Designing a nanobody against an archaeal ACT domain-containing protein

The target, an ACT domain-containing protein from Archaea (possibly one domain of it): MQEIQVLVKDKPGELARVTEILGDHGINIRGISSDTRKRGDSFLRIVVNKEDQEKATSLLSISGGYKVKTNTLLFLSLINRPGELAKVAKLLAKQGINVESIYLRGSKKGLSGRPETEVVMNVSDLSGAQKLLKSFVVKK

The starting nanobody, numbered sequentially along its chain: QVQLQESGGGLVQAGGSLRLSCAASGNTFSFNRMGWYRQAPGKEREFVAGIFGVDANYADSVKGRFTISRDNAKNTVYLQMNSLKPEDTAVYYCAAQEGIEGPAYWGQGTQVTVSS

Backbone model:
């Protein structure tokens, strides 16, 4: 599953246009964020279901006329307990791995008998993070 | 595909002990979430003990009597059952799950019978 980065103008209505293009074609948005650093220099970061990734990318780039980039996401499942995310963040920091975006998703009880939260992130070193966090990695 | 095989069940007197083993094969990631469930006749399968990485969790009815552990080198999960009671009588199933939303894999079960 990939994060889709969409370069947009920093003006009203860009989020509405991007989400309308995807919605009109039945594509569910699983995660979205905006990084507005400078006037006229903004990113939308969008996560969709794996089966919709190519369609979403094509719709936004070709039909929408947007400049689009994709990044492979890291999937983790953590015990839904205070401090569990901080533990992971500290491990990544010690190895110099930057978390560029992060999404928290719903909670579910797994076979361990504890509630778990799915954490989805874009990191600067995917393979390094996968090795470091092997016990938390979710196969997607 | 993950295959799970339980062993170590049997007949034991109340107060006794048994150690169950669950050997797993076929997938290197499926062992992060493993657990033991049990099913008595006419009842639904219930959670007994689970392990997520190194974090163990127990049903209240077995806490202090049962210990779950794992040997990653052997791809094996154990359930040490001490101070067994007649109400612990059930078929015990090993389970493994790759991801929280992924398919669960189950063994065929091993019978534990605790006589009074």
């Amino acid at each position: 599953m990939q994060e889709i980065q969409v370069l947009v103008k920093d003006k009203p209505g860009e989020l509405a246009r991007v989400t309308e293009i995807l919605g009109d074609h039945g594509i569910n948005i699983r995660g979205i964020s905006s990084d507005t650093r400078k006037r006229g220099d903004s990113f939308l970061r969008i996560v969709v279901n794996k089966e919709d990734q190519e369609k979403a990318t094509s719709l936004l780039s070709i039909s929408g006329g947007y400049k689009v980039k994709t990044n492979t996401l890291l999937f983790l499942s953590l015990i839904n307990r205070p401090g569990e995310l901080a533990k992971v963040a500290k491990l990544l920091a010690k190895q110099g791995i930057n978390v560029e975006s992060i999404y928290l998703r719903g909670s579910k009880k797994g076979l361990s008998g504890r509630p778990e939260t799915e954490v989805v992130m874009n990191v600067s070193d995917l393979s390094g993070a996968q090795k470091l966090l092997k016990s938390f990695v979710v196969k997607k | 595909q993950v295959q799970l095989q339980e062993s170590g069940g049997g007949l034991v007197q109340a107060g006794g002990s048994l150690r169950l083993s669950c050997a797993a094969s076929g997938n290197t990631f499926s062992f992060n979430r493993m657990g033991w469930y049990r099913q008595a006749p006419g009842k639904e399968r219930e959670f007994v003990a689970g392990i997520f990485g190194v974090d163990a969790n127990y049903a209240d009815s077995v806490k202090g009597r049962f210990t779950i552990s794992r040997d990653n080198a052997k791809n094996t999960v154990y359930l040490q059952m001490n101070s067994l009671k007649p109400e612990d009588t059930a078929v015990y199933y090993c389970a493994a799950q790759e991801g929280i939303e992924g398919p669960a894999y189950w063994g065929q079960g091993t019978q534990v019978t605790v006589s009074s």

Every structure and binding change here is a computer prediction, not a measurement.

1. The binder's Arg33, in CDR1, hydrogen-bonds to target Ser77 and forms a salt bridge with Glu116, while its Ala96, in CDR3, grazes target Leu111. Does serine in place of Arg33, with glycine in place of Ala96, do anything to binding? Yes, it greatly strengthens predicted binding, and this design becomes the template, the best so far and the base for further swaps. Ser33 hydrogen-bonds to target Glu116 and the backbone of Leu111 and Ser112, and binder Phe52 now reaches target Ser77 and Leu78. Smaller side chains may let the surfaces settle closer.

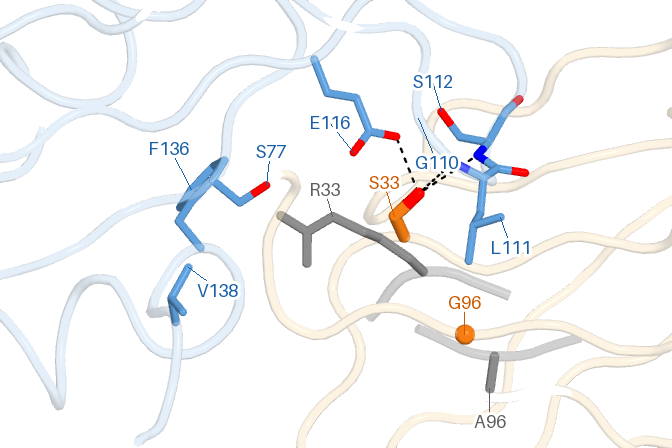
Serine for Arg33 and glycine for Ala96 near target Leu111, Ser112 and Glu116, with old side chains gray, new ones orange and target residues blue. Throughout, dashed lines are the polar contacts of just the one model drawn; the text follows the consensus of the predictions, so the two can differ.

2. In CDR3, Ile100 rests against target Lys108, Glu116 and Thr117, and Glu101 pairs with Lys108. How would you characterise threonine in place of Ile100 with aspartate in place of Glu101? Unfavourable: predicted binding suffers, so the template stays. Asp101 adds a salt bridge to target Arg105 but lies near the like-charged Glu118, and Thr100 loses Thr117. Repulsion and poorer packing may outweigh the added bridge.

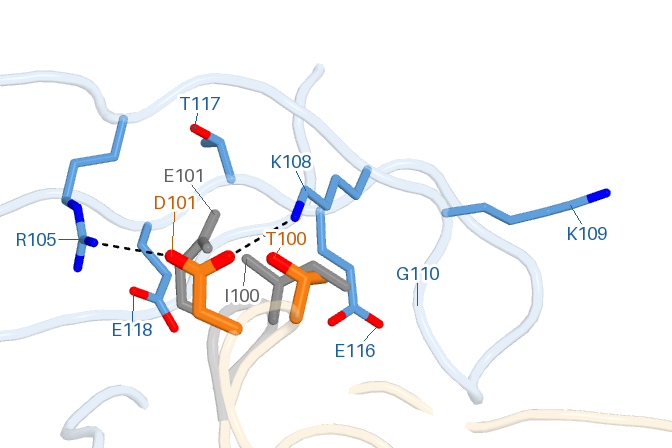
Threonine for Ile100 and aspartate for Glu101 near target Arg105, Lys108 and Glu118.

3. In CDR2, Phe52 covers target Ser77, Leu78, Ile79 and Glu116; Asp55 forms salt bridges with Arg81 and Arg114; and Asn57 hydrogen-bonds to the backbone of Ser112 and Gly113. CDR3's Gln97 touches target Leu111. Do asparagine in place of Phe52, tryptophan in place of Asp55, arginine in place of Asn57 and methionine in place of Gln97 make a weaker binder? Yes, far weaker in the model, which finds no reliable pose. Removing an acid and adding a base beside two target arginines is one plausible cause.

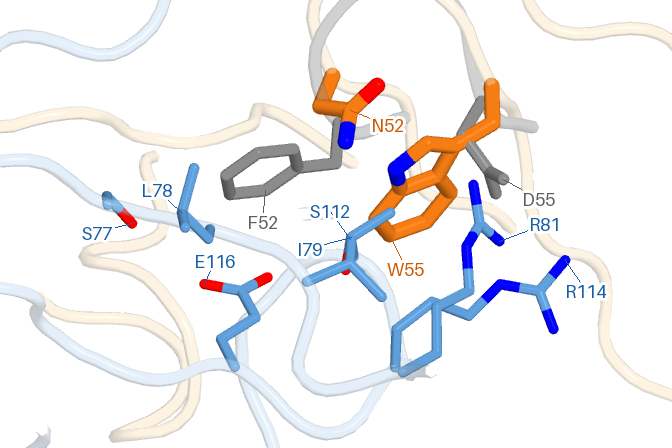
Tryptophan for Asp55 and asparagine for Phe52, overlaid on the template's pose near target Ile79, Arg81 and Arg114.

4. CDR1's Phe29 has no lasting contact, whereas Ile100 lies against target Lys108, Glu116 and Thr117. What is your verdict on aspartate in place of Phe29 with glutamate in place of Ile100: tighter, looser or the same? Much looser, by prediction, with no dependable placement. Glu100 would bring negative charge close to target Glu116, perhaps repelling it.

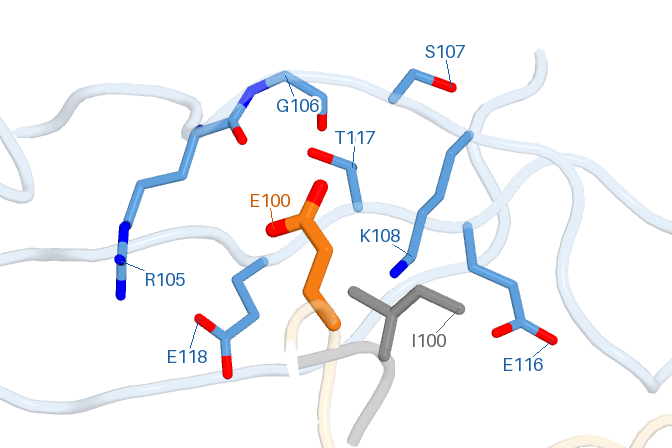
Glutamate for Ile100 near target Lys108, Glu116 and Glu118.

5. CDR1's Ser30 has no regular partner, while Phe52 lies along target Ser77 to Ile79. Is there any benefit from asparagine in place of Ser30 with valine in place of Phe52? None: the pair is a large predicted liability, and the pose becomes uncertain. Valine may be too short to replace the ring's packing.

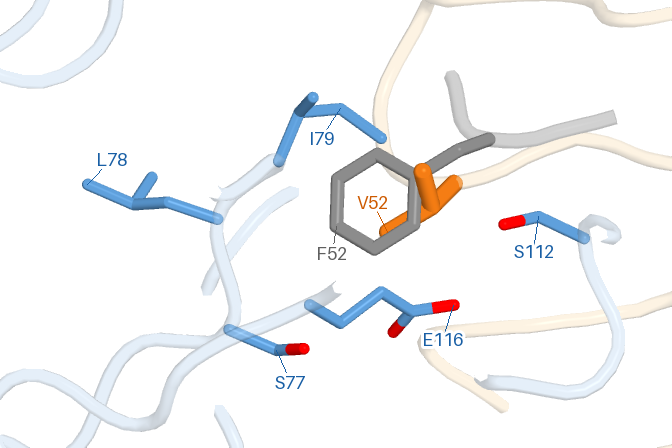
Valine for Phe52 near target Ser77, Leu78 and Ile79.

6. Phe29 has no firm hold on the target, and Asp55 pairs with its Arg81 and Arg114. Does valine in place of each do anything to binding? Yes, it sharply weakens predicted binding, leaving no convincing complex. Valine cannot form salt bridges, though the swap at 29 may share the blame.

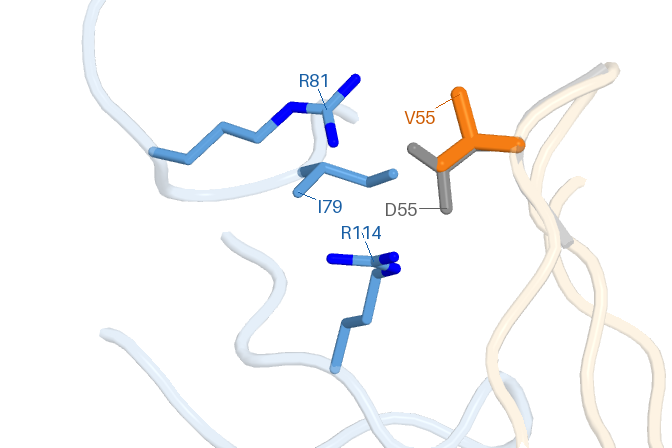
Valine for Asp55 near target Ile79, Arg81 and Arg114.

7. Phe52 and Asp55 both meet target Ile79, Gln97 touches Leu111, and CDR3's Glu98 brushes Ser77, Val138 and Lys139. What is the effect of leucine in place of Phe52, alanine in place of Asp55, isoleucine in place of Gln97 and phenylalanine in place of Glu98? Very unfavourable: predicted binding drops, and no pose is trustworthy. The template stands. Oily side chains probably cannot make up for the lost ring and salt bridges.

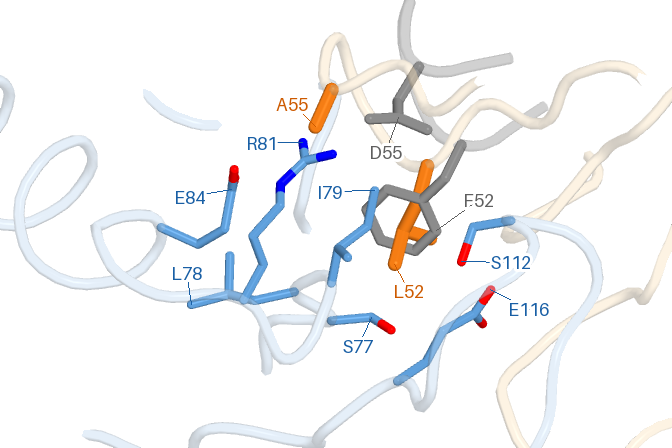
Leucine for Phe52 and alanine for Asp55 near target Leu78, Ile79 and Arg81.

8. CDR1's Asn32 touches target Ser77 and bonds to the backbone of Phe136. Phe52 covers target Ser77 to Ile79, while Ile100 and Glu101 both meet Lys108. Do glutamine in place of Asn32, histidine in place of Phe52, valine in place of Ile100 and tyrosine in place of Glu101 make a weaker binder? Not weaker; stronger, the model says, and all four enter the template. Gln32 packs against target Phe136 and bonds to Val137's backbone. His52 keeps a ring while hydrogen-bonding to target Ser77, and Val100 preserves isoleucine's contacts. Tyr101 spreads over target Arg105, Gly106, Lys108 and Glu118, bonding to Gly106's backbone. Combining packing with hydrogen bonds probably helps, but no single swap can be credited.

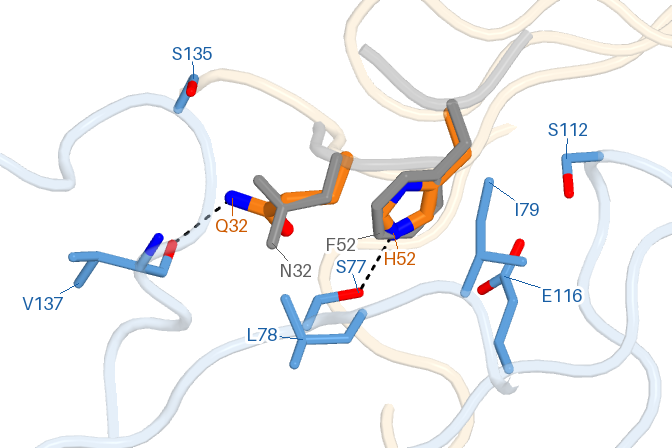
Histidine for Phe52 and glutamine for Asn32 near target Ser77, Ile79 and Val137.

9. In CDR2, Ile51 grazes target Ser112, His52 bonds to Ser77, Asp55 pairs with Arg81 and Arg114, and Asn57 bonds to Ser112's backbone. Is binding tighter, looser or the same with proline in place of Ile51, arginine in place of His52, tyrosine in place of Asp55 and glycine in place of Asn57? Far looser, as modelled, with no credible pose. Proline and glycine may reshape the loop just as it loses its charge pairing.

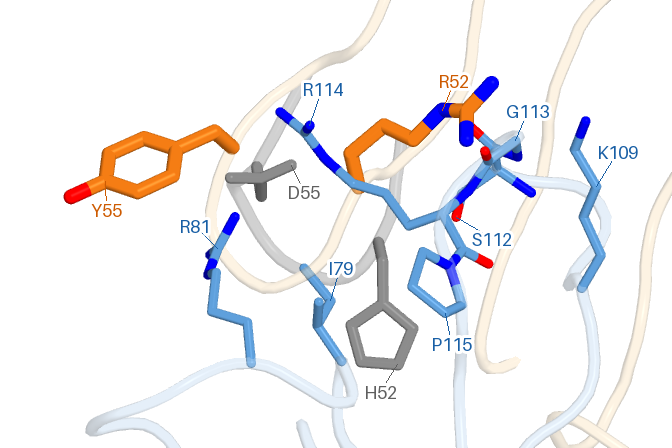
Arginine for His52 and tyrosine for Asp55, overlaid on the template's pose near target Ile79, Arg81 and Arg114.

10. Neither CDR2's Gly53 nor CDR3's Pro103 consistently touches the target. Is there any benefit from valine in place of Gly53 with arginine in place of Pro103? Yes, a predicted benefit, and both join the template. Val53 nestles against Ser135 and Phe136 in a target helix. Binder His52 also gains Phe136 and a bond to Ser77's backbone, although binder Ser33 loses its backbone partners. Arg103 finds no steady contact, so new packing around target Phe136 is the likelier explanation.

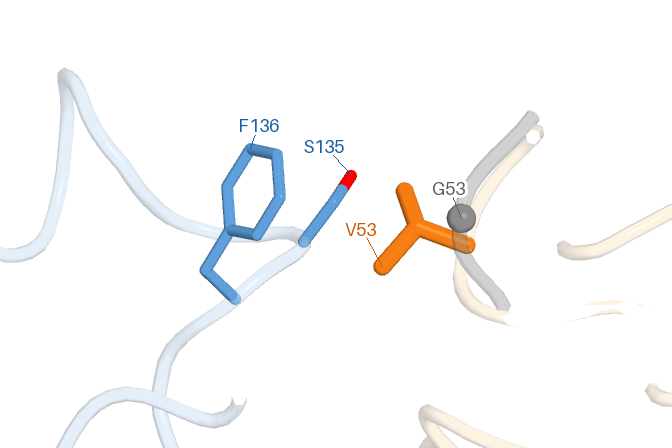
Valine for Gly53 near target Ser135 and Phe136.

11. Ser33 hydrogen-bonds to target Glu116, and Gly96 skims Leu111. Does lysine in place of Ser33, with isoleucine in place of Gly96, do anything to binding? Yes, it weakens it in the model. Lys33 makes no salt bridge with target Glu116, reaching instead for Ser77 and Val137's backbone, which binder Gln32 loses. The long side chain seems to displace its neighbour.

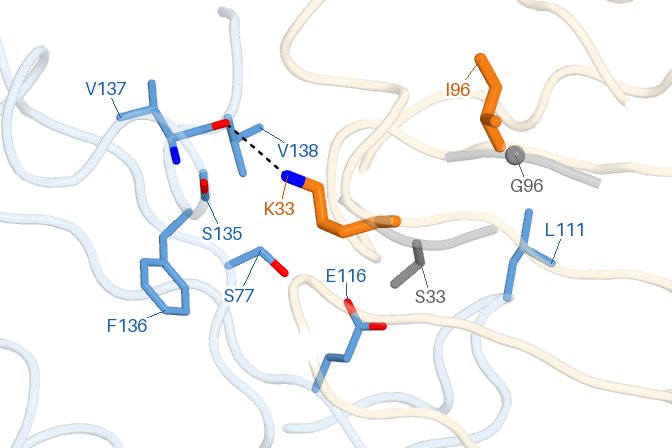
Lysine for Ser33 and isoleucine for Gly96 near target Ser77, Leu111 and Val137.

12. Gln32 holds target Ser77, Phe136 and Val137, while CDR3's Gly99 brushes Ser77, Glu118 and Val138. How would you characterise histidine in place of Gln32 with leucine in place of Gly99? Strongly unfavourable for predicted binding. Leu99 finds target Leu76, Leu78, Leu133 and Phe136, and His32 meets Val138, but the binder shifts. The move breaks the bonds from binder Ser33 to Glu116 and from binder His52 to Ser77, which may cost more than the oily contacts repay.

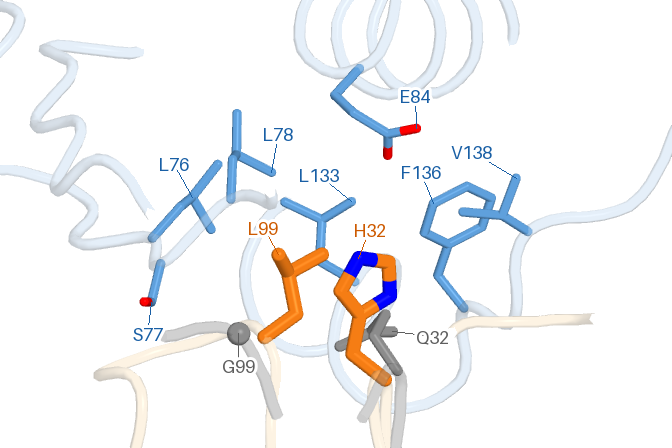
Leucine for Gly99 and histidine for Gln32 near target Leu76, Leu78 and Phe136, with the template overlaid on the variant's pose.

13. CDR1's Gly35 lies just within reach of target Leu111, and Val53 sits against Ser135 and Phe136. Do leucine in place of Gly35 and tryptophan in place of Val53 make a weaker binder? Yes, a much weaker one is predicted, without a reliable pose. Either bulky side chain could overfill its space.

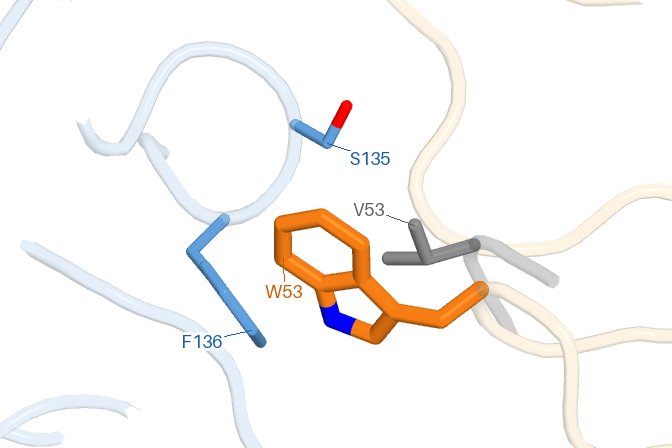
Tryptophan for Val53 near target Ser135 and Phe136.

14. Asp55 bridges target Arg81 and Arg114, while Glu98 grazes Glu118, Val138 and Lys139. What is the verdict on tyrosine in place of Asp55 with aspartate in place of Glu98? Looser, by prediction. Tyr55 keeps target Ile79 and bonds to Lys87, and Asp98 bonds to Lys139's backbone. These gains apparently fall short of the lost salt bridges.

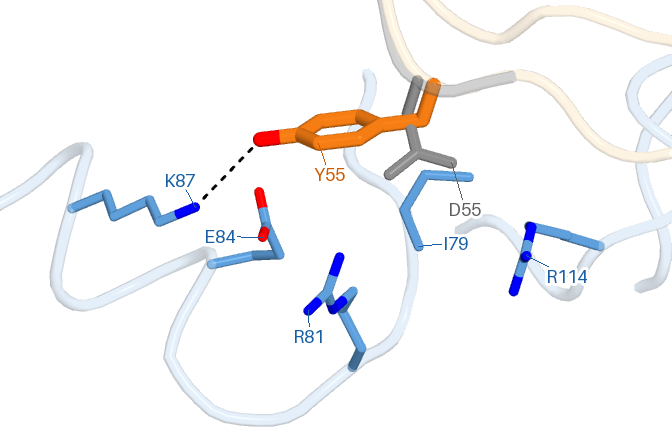
Tyrosine for Asp55 near target Arg81, Lys87 and Arg114.

15. Gln32 spans target Ser77, Phe136 and Val137, and Ile51 skims Ser112. Is anything gained by threonine in place of Gln32 with histidine in place of Ile51? No, the pair is a predicted liability. His51 remains on the margin, while Thr32 bonds to target Ser77 but loses Phe136 and Val137, probably for lack of reach.

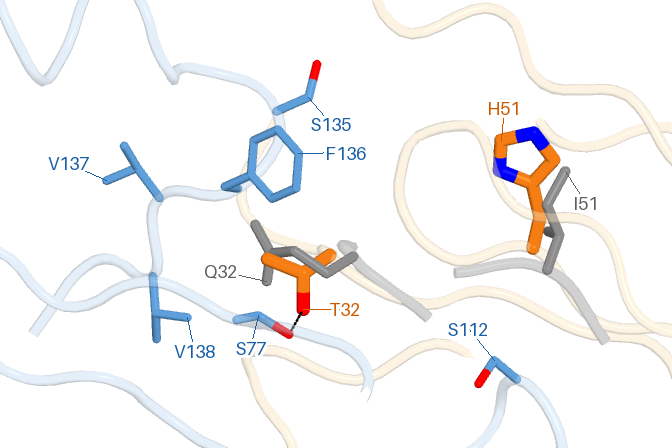
Threonine for Gln32 and histidine for Ile51 near target Ser77, Ser112 and Phe136.

16. Ser33 bonds to target Glu116, which Val100 also touches along with Lys108 and Thr117. Does alanine in place of Ser33, with phenylalanine in place of Val100, change binding? Yes, it greatly weakens predicted binding. Phe100 spreads further, onto target Gly106, Ser107, Glu118 and Val138, yet Ala33 cannot bond to Glu116, and binder Gln32 and His52 stop packing against Phe136. Extra contact in one place may unseat the binder in another.

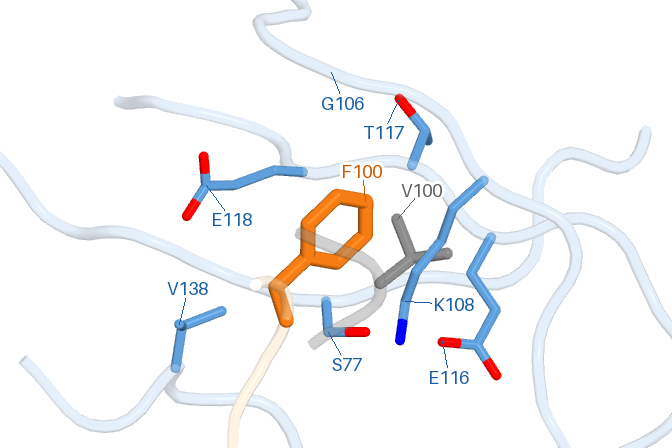
Phenylalanine for Val100 near target Lys108, Glu116 and Val138.

17. Gln32 bonds to the backbone of target Val137, and CDR2's Gly50 brushes Leu111 and Ser112. What is the effect of proline in place of Gln32 with serine in place of Gly50? Unfavourable: modelled binding suffers. Ser50 meets target Ser112, and Pro32 keeps Ser77 and Phe136 but cannot donate a hydrogen bond. That loss, and binder Phe47 leaving target Gly113, may explain the decline.

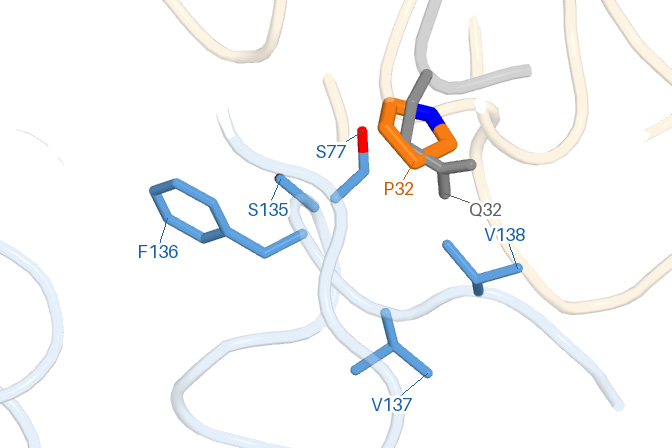
Proline for Gln32 near target Ser77, Phe136 and Val137.

18. Asn57 bonds to the backbone of target Ser112, and Tyr101 covers Arg105, Gly106, Lys108 and Glu118. Do threonine in place of Asn57 and glycine in place of Tyr101 make a weaker binder? Yes, weaker by prediction, so the template is unchanged. Gly101 has no steady contact, Thr57 keeps only target Arg114, and binder Asp55 loses its bridge to that arginine. Both loops seem to lose grip.

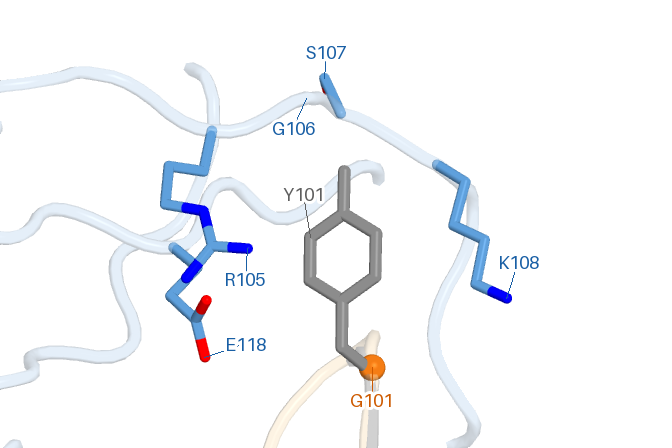
Glycine for Tyr101 near target Arg105, Lys108 and Glu118.

The best design carries the swaps from steps 1, 8 and 10. Its predicted binding is far better than the starting nanobody's, and its modelled interface is moderately confident.

Its sequence: QVQLQESGGGLVQAGGSLRLSCAASGNTFSFQSMGWYRQAPGKEREFVAGIHVVDANYADSVKGRFTISRDNAKNTVYLQMNSLKPEDTAVYYCAGQEGVYGRAYWGQGTQVTVSS

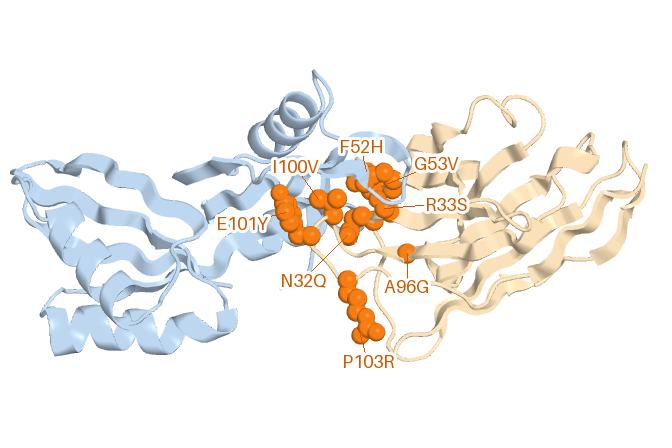
The final complex, with the target pale blue, the binder pale orange and side chains that differ from the start shown as orange spheres.

What does this target want from a binder? Swaps came in groups, so preferences at single positions are inferences. In CDR1, the predictions favor glutamine at 32, reaching target Phe136 and Val137, and a small hydrogen-bond donor at 33 for Glu116. In CDR2, they favor a ring at 52, ideally one that bonds to target Ser77, a compact hydrophobic side chain at 53 against Phe136, aspartate at 55 for Arg81 and Arg114, and asparagine at 57 for Ser112's backbone. In CDR3, they favor valine or isoleucine at 100 and tyrosine at 101, both beside target Lys108. Framework Tyr37 and Phe47, never swapped, hold the target loop from Leu111 to Gly113, with binder Ala95 and Gln97 also against Leu111.

The predictions argue against removing the acid at 55, placing one at 100, or replacing the glycines at 35, 50, 96 and 99 with larger residues. They also discourage big rings at 53 and 100, and any new contact that comes at the expense of the hold on target Ser77, Glu116 and Phe136.